User: Which surface of BcsD, a cellulose biosynthesis protein from Silanimonas sp., does this minibinder cover?

Target: MDAELEDCFRAQQLSAQWAFALPALAEAMAGSAAERELKALFRQAGRSMGEAAVDAMPEVDTISELEASLNAFWHVRRWGRVTLDERKGHMEIVHYAAPLAAAFGEASLVWTCGLLEGFYEAVLHALGAGDGLAVVAESSDAEGLVLRFRFGR

Starting binder: MLREEAREIAREMIRIARERGRLSPEERAYFREAAREIWRLLREEGEVESAEELYEEARRVLREAAEELGVDPEEVLDQLMLYFYLQGGD

Expert: It covers the target's acidic stretch around Glu59, Asp61 and Glu65, a hydrophobic patch including Ile63, Met91 and Leu127, and the turn around Lys88. Every structure and binding effect here is a model's computed judgment, not a measurement.

User: What do the binder swaps leucine 82 to isoleucine and glycine 89 to leucine do to the complex?

Expert: Nothing notable is predicted, so the start remains the reference. Ile82, on helix 4, keeps leucine's hydrophobic contact with target Ile63 but leaves Thr62. Loop position 89 only grazes target Arg153 either way.

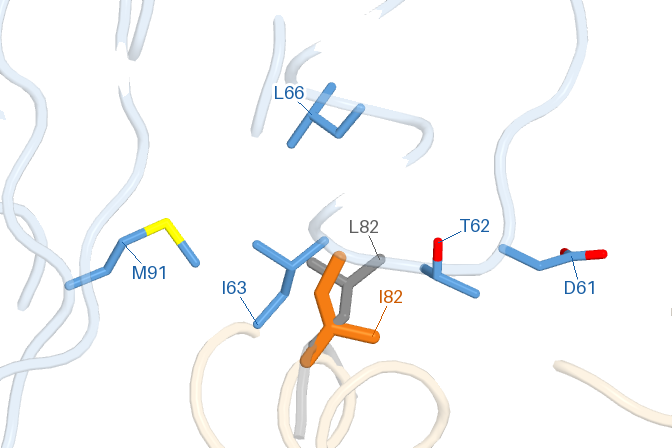
Leucine 82 to isoleucine near target Thr62 and Ile63, with the old side chain gray, the new orange and target residues blue. The close-ups each come from a single predicted structure, whose polar contacts are dashed; the text follows the consensus of the predictions, so the two can differ.

User: Are tyrosine 55 to glutamate and aspartate 90 to serine a gain, a loss or neutral?

Expert: Neutral, as predicted, so neither is kept. Glu55, on helix 3, adds a hydrogen bond to target Gly89's backbone but sits near the similarly charged Glu86. Ser90 gives up a salt bridge to target Arg153. These effects may cancel.

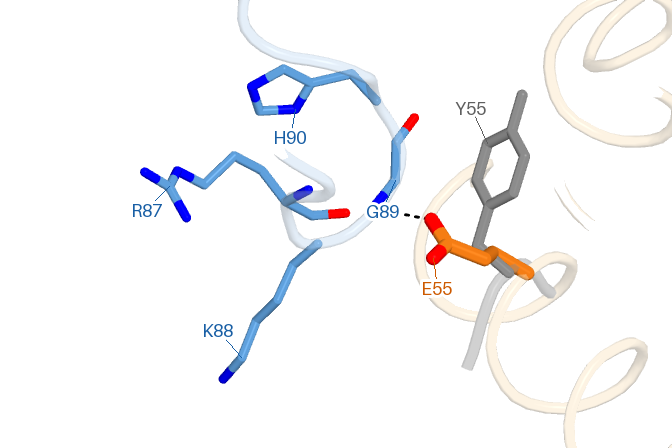
Tyrosine 55 to glutamate near target Lys88 and Gly89.

User: Do alanine 51 to arginine and glutamate 56 to aspartate make a better or worse binder?

Expert: A better one by prediction, and this candidate becomes the reference. Ala51 hardly reaches the target, whereas Arg51 lies against target Arg153, despite positive charge there and at Arg150. Asp56 loses a faint contact with target Lys88. Elsewhere, binder Arg32 meets target Gly128, and binder Tyr85 hydrogen-bonds to target Glu86. The added contact may outweigh the repulsion, though neither swap is isolated.

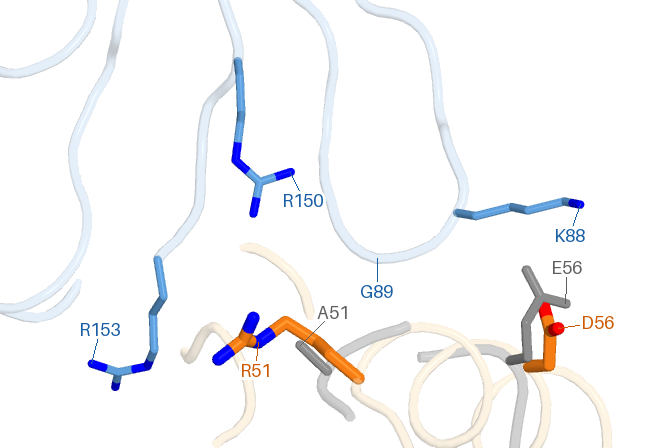
Alanine 51 to arginine and glutamate 56 to aspartate, with target Lys88, Arg150 and Arg153.

User: How do arginine 28 to tyrosine and leucine 82 to phenylalanine affect the complex?

Expert: They are predicted to weaken it. Arg28, on helix 2, forms salt bridges with target Glu59 and Asp61, which uncharged tyrosine trades for a hydrogen bond to Leu127's backbone. Phe82 also reaches target Leu127 but leaves Thr62. The lost charge pairing is a plausible cause.

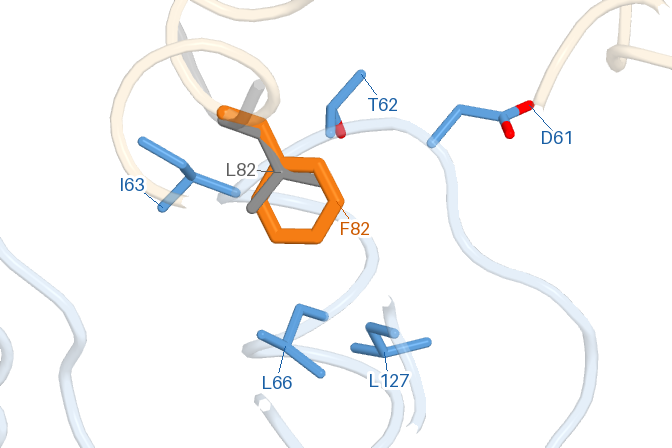
Leucine 82 to phenylalanine near target Ile63 and Leu127.

User: How would you label arginine 28 to tyrosine with glycine 88 to leucine?

Expert: A large predicted loss, with no reliable placement of the binder. Arg28's charge is gone again, and leucine may crowd or stiffen the loop where Gly88 skims target Leu133 and Arg153.

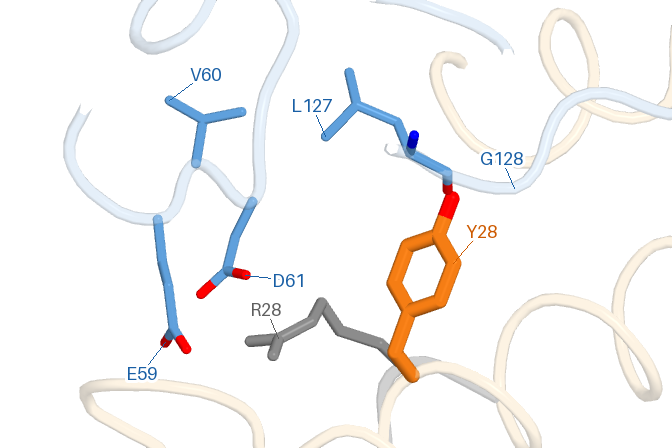
Arginine 28 to tyrosine, overlaid on the reference pose near target Glu59 and Asp61.

User: Is the binder better or worse with aspartate 78 to asparagine and leucine 86 to methionine?

Expert: Worse in the model, and it shifts position. Asn78 leaves target Ser64 to hydrogen-bond with Asp85 and Glu86. Binder Leu86 nestles against target residues Leu127 to Ala129, with a backbone hydrogen bond to Gly130, but flexible Met86 makes only glancing contact. Binder Arg22 and Leu23 also lose their bonds to target Asp61.

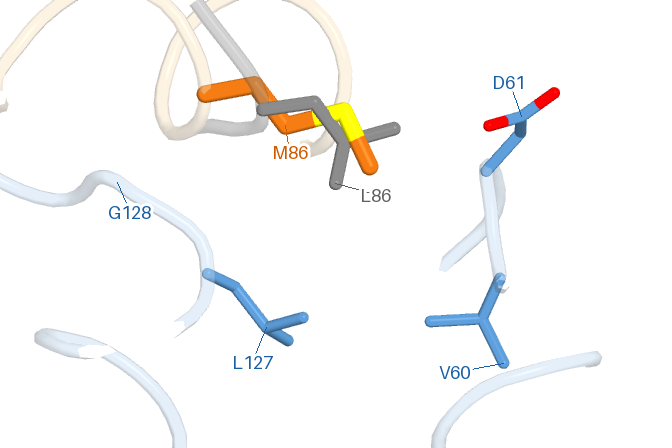
Leucine 86 to methionine near target Leu127 and Gly128, with the old binder overlaid on the new pose.

User: What happens with glutamate 52 to aspartate and leucine 82 to isoleucine?

Expert: Predicted binding weakens sharply, and the binder's placement is uncertain. Glu52 rests against target Lys88, which shorter aspartate may struggle to reach. Ile82 is tolerated in the first candidate, which casts suspicion on Asp52, but the backgrounds differ.

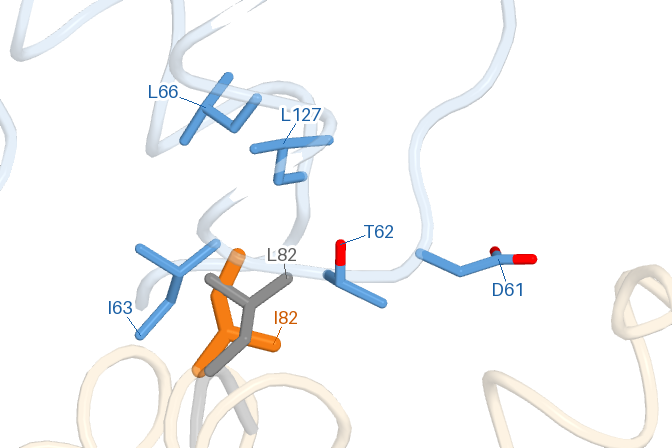
Leucine 82 to isoleucine near target Thr62 and Ile63.

User: Gain, loss or neutral for arginine 28 to histidine and glycine 88 to phenylalanine?

Expert: A large computed loss, without a trustworthy arrangement. Short, mostly uncharged histidine is unlikely to reproduce the salt bridges to target Glu59 and Asp61, while phenylalanine adds bulk to the binder's terminal loop.

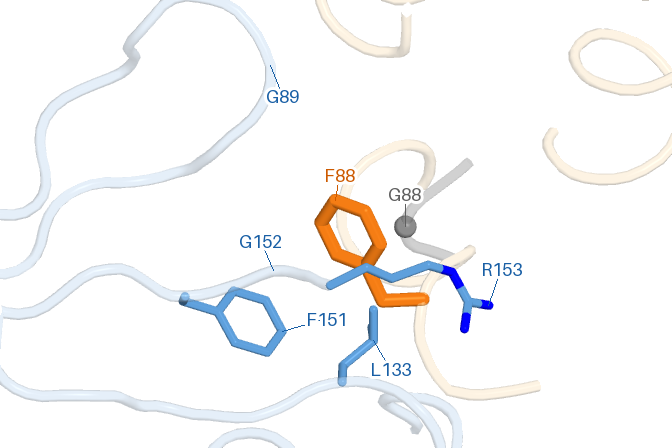
Glycine 88 to phenylalanine, overlaid on the reference pose near target Leu133 and Arg153.

User: Do arginine 22 to lysine and arginine 28 to leucine help or hurt?

Expert: They hurt badly in the prediction, which settles on no convincing complex. Loop residue Arg22 pairs with target Asp61 and Glu65. Lysine keeps that charge but offers fewer hydrogen-bond donors, and Leu28 cannot form salt bridges.

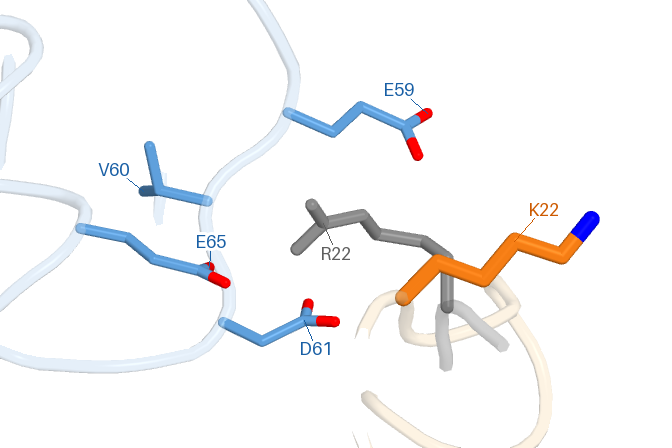
Arginine 22 to lysine, overlaid on the reference pose near target Asp61 and Glu65.

User: What do arginine 22 to leucine and tyrosine 55 to threonine do to binding?

Expert: They are expected to weaken it. Leu22 merely brushes target Asp61, without arginine's salt bridges, while Thr55 still touches target Gly89. That points toward position 22, although binder Leu86 also loses its backbone bond to target Gly130.

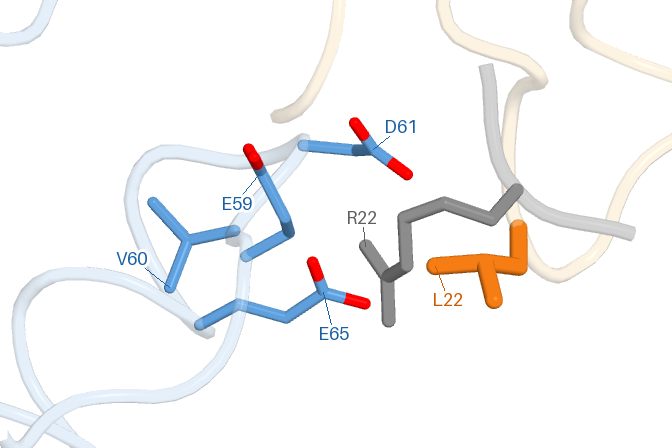
Arginine 22 to leucine near target Asp61 and Glu65.

User: Which label fits arginine 28 to tyrosine with leucine 82 to methionine?

Expert: A large predicted loss, with no dependable binding position. The salt bridges to target Glu59 and Asp61 are forfeited, and methionine may fit less snugly than leucine against target Thr62 and Ile63.

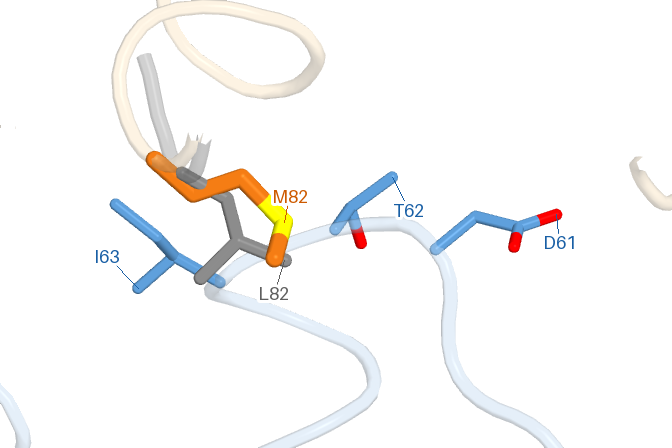
Leucine 82 to methionine, overlaid on the reference pose near target Thr62 and Ile63.

User: Better or worse with arginine 51 to proline and glutamine 79 to tyrosine?

Expert: Worse, the model predicts. Pro51 loses contact with target Arg153 and, lacking a backbone hydrogen-bond donor, may disturb helix 3. Tyr79 extends glutamine's contact with target Thr62 to Asp61, apparently without compensating.

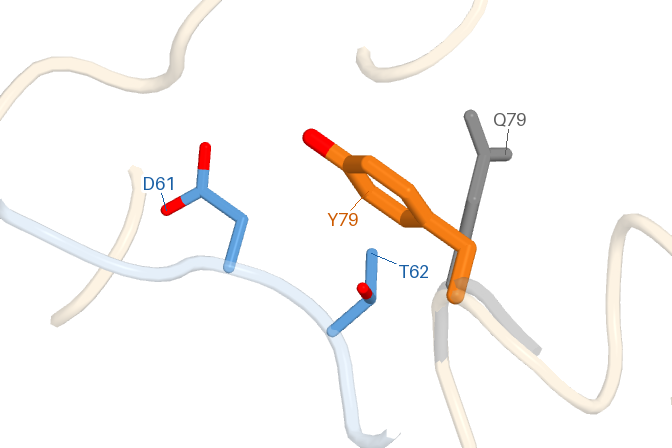
Glutamine 79 to tyrosine near target Asp61 and Thr62.

User: How does the complex respond to arginine 28 to methionine and tyrosine 85 to glutamine?

Expert: It is predicted to be much weaker, with no clear docking arrangement. Tyr85's ring lies against target Ile63, Glu86, His90 and Met91, a broad surface that polar glutamine probably cannot cover. Met28 also removes a charge, so either swap could be responsible.

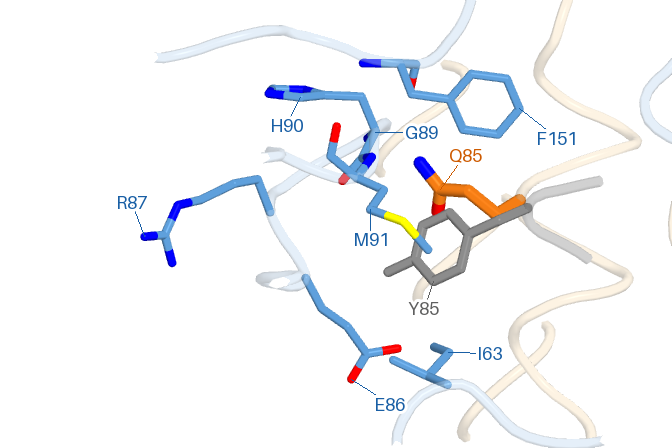
Tyrosine 85 to glutamine, overlaid on the reference pose near target Ile63, His90 and Met91.

User: Gain, loss or neutral for aspartate 78 to glutamate and tyrosine 83 to phenylalanine?

Expert: A large predicted gain, and both enter the reference. Glu78 keeps the hydrogen bond to target Ser64 with a longer side chain. Phe83 lacks the hydroxyl that bonds to target Asp61's backbone. Binder Arg28 gains contact with target Glu59, and binder Tyr55 with Lys88. Helix 4 may sit more comfortably, but the contacts do not explain so large a gain.

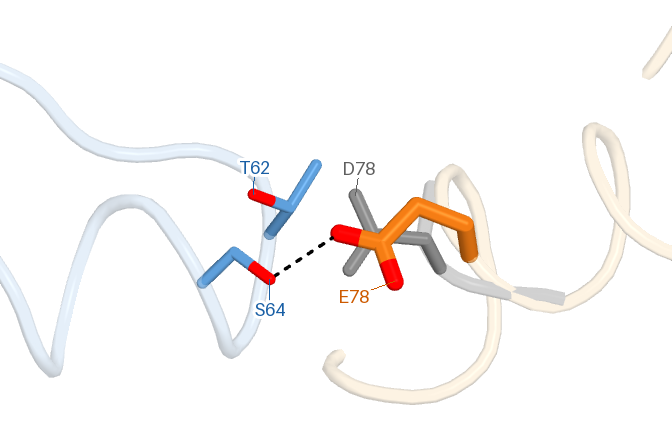
Aspartate 78 to glutamate near target Thr62 and Ser64.

User: Is the binder better or worse with arginine 22 to glutamate and phenylalanine 83 to isoleucine?

Expert: Far worse by prediction, and it moves on the target. Glu22 loses the salt bridges to target Asp61 and Glu65, plausibly through repulsion. Ile83 gains a backbone hydrogen bond to target Asp61, but binder Leu23 loses its own.

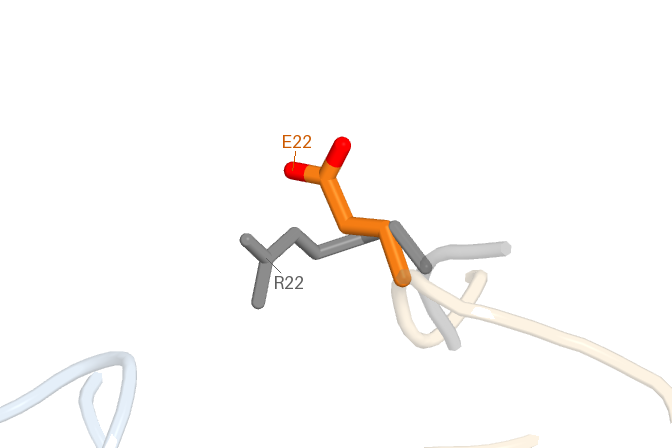
Arginine 22 to glutamate, with the old binder overlaid on the new pose and no target residue near enough to draw.

User: What do arginine 32 to tyrosine and arginine 59 to lysine do to the complex?

Expert: They weaken it in the model. Tyr32 stays against target Gly128 and hydrogen-bonds to Leu127's backbone. Lys59 trades a bond to target Arg87's backbone for a salt bridge with Glu86. Both look reasonable, so the cost may lie elsewhere: binder Tyr55 and Tyr85 lose contacts with target Lys88 and Arg87, respectively.

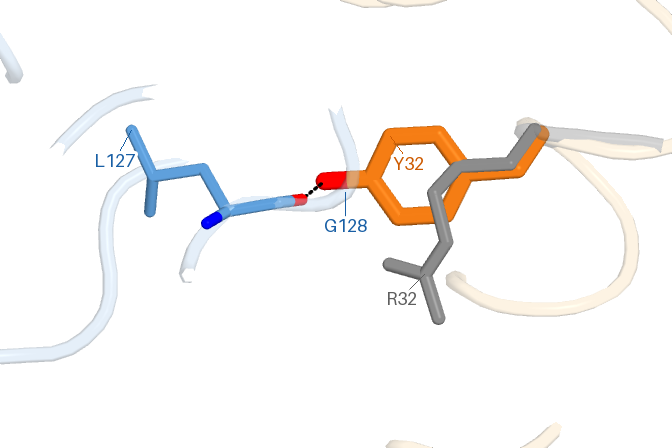
Arginine 32 to tyrosine near target Leu127 and Gly128.

User: How would you label glutamine 79 to arginine with aspartate 90 to serine?

Expert: A predicted gain, so this is the new reference. Position 79 only skims target Asp61 and Thr62, before and after, as position 90 does Arg153. Binder Arg59 gains a salt bridge to target Glu86, while binder Tyr85 loses its hydrogen bond there. A more positive binder may suit the acidic surface, but direct contacts explain little.

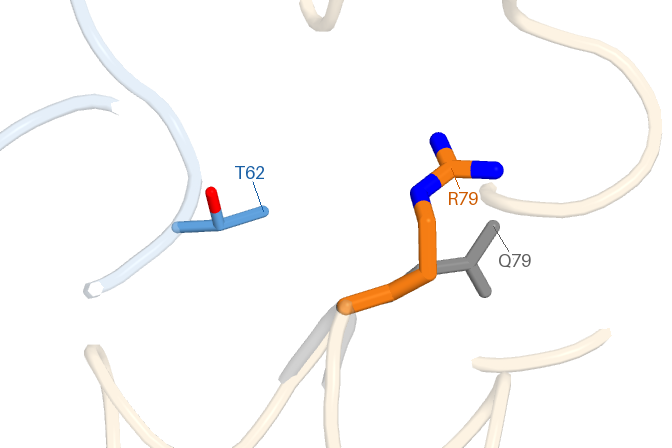
Glutamine 79 to arginine near target Thr62.

User: Better or worse with tyrosine 55 to arginine and methionine 81 to aspartate?

Expert: Far worse, as computed. Arg55 exchanges the ring's contact with target Lys88 and Gly89 for a hydrogen bond to Arg87's backbone. Asp81 replaces a lightly touching methionine with negative charge beside target Glu86, probably causing repulsion. Binder Asp56 also loses a salt bridge to target Lys88.

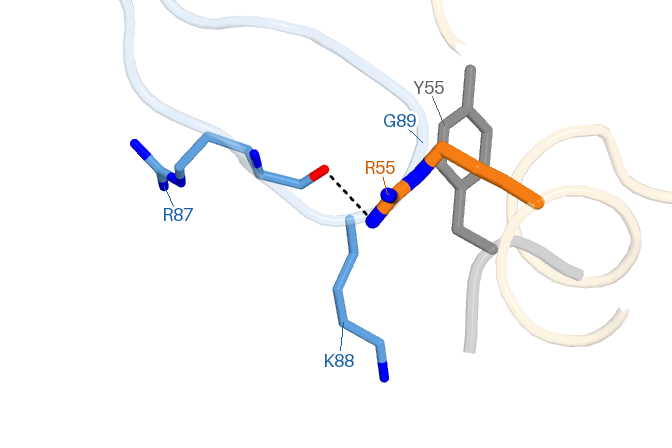
Tyrosine 55 to arginine near target Arg87, Lys88 and Gly89.

User: Which design comes out best, and what does this target want?

Expert: The best carries Arg51, Asp56, Glu78, Arg79, Phe83 and Ser90. It is predicted to bind far better than the start, with a confidently modelled interface.

Final binder: MLREEAREIAREMIRIARERGRLSPEERAYFREAAREIWRLLREEGEVESREELYDEARRVLREAAEELGVDPEEVLERLMLFFYLQGGS

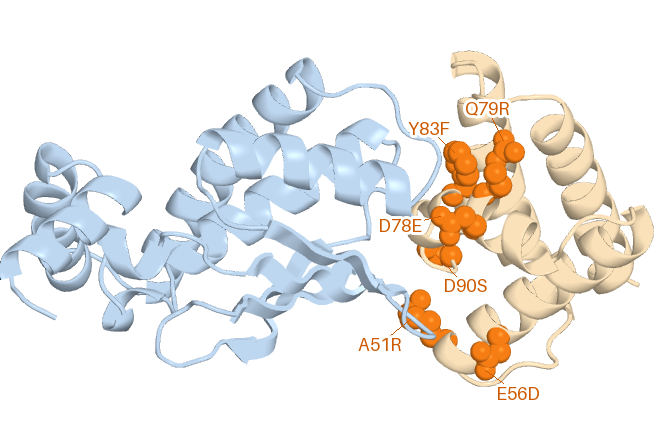
The final complex, with the target pale blue, the binder pale orange and side chains that differ from the start as orange spheres.

The predictions favor arginines at binder positions 22 and 28, facing target Glu59, Asp61 and Glu65. Every candidate replacing either fares worse, though always alongside another swap. They also favor a hydrophobic face on helix 4: Leu82 against target Ile63, the Tyr85 ring over His90 and Met91, and Leu86 against Leu124 and Leu127. Beside that face, the preferred pairing is Phe83 with Glu78, which hydrogen-bonds to target Ser64.

On helix 3, the favored design sets Glu52, Tyr55 and Asp56 around target Lys88, Arg59 against Glu86, and Arg51 against Arg153. The predictions suggest avoiding negative charge at binder positions 22 and 81, proline at 51, a shorter side chain at 52 and bulk at 88, though each warning rests on paired swaps.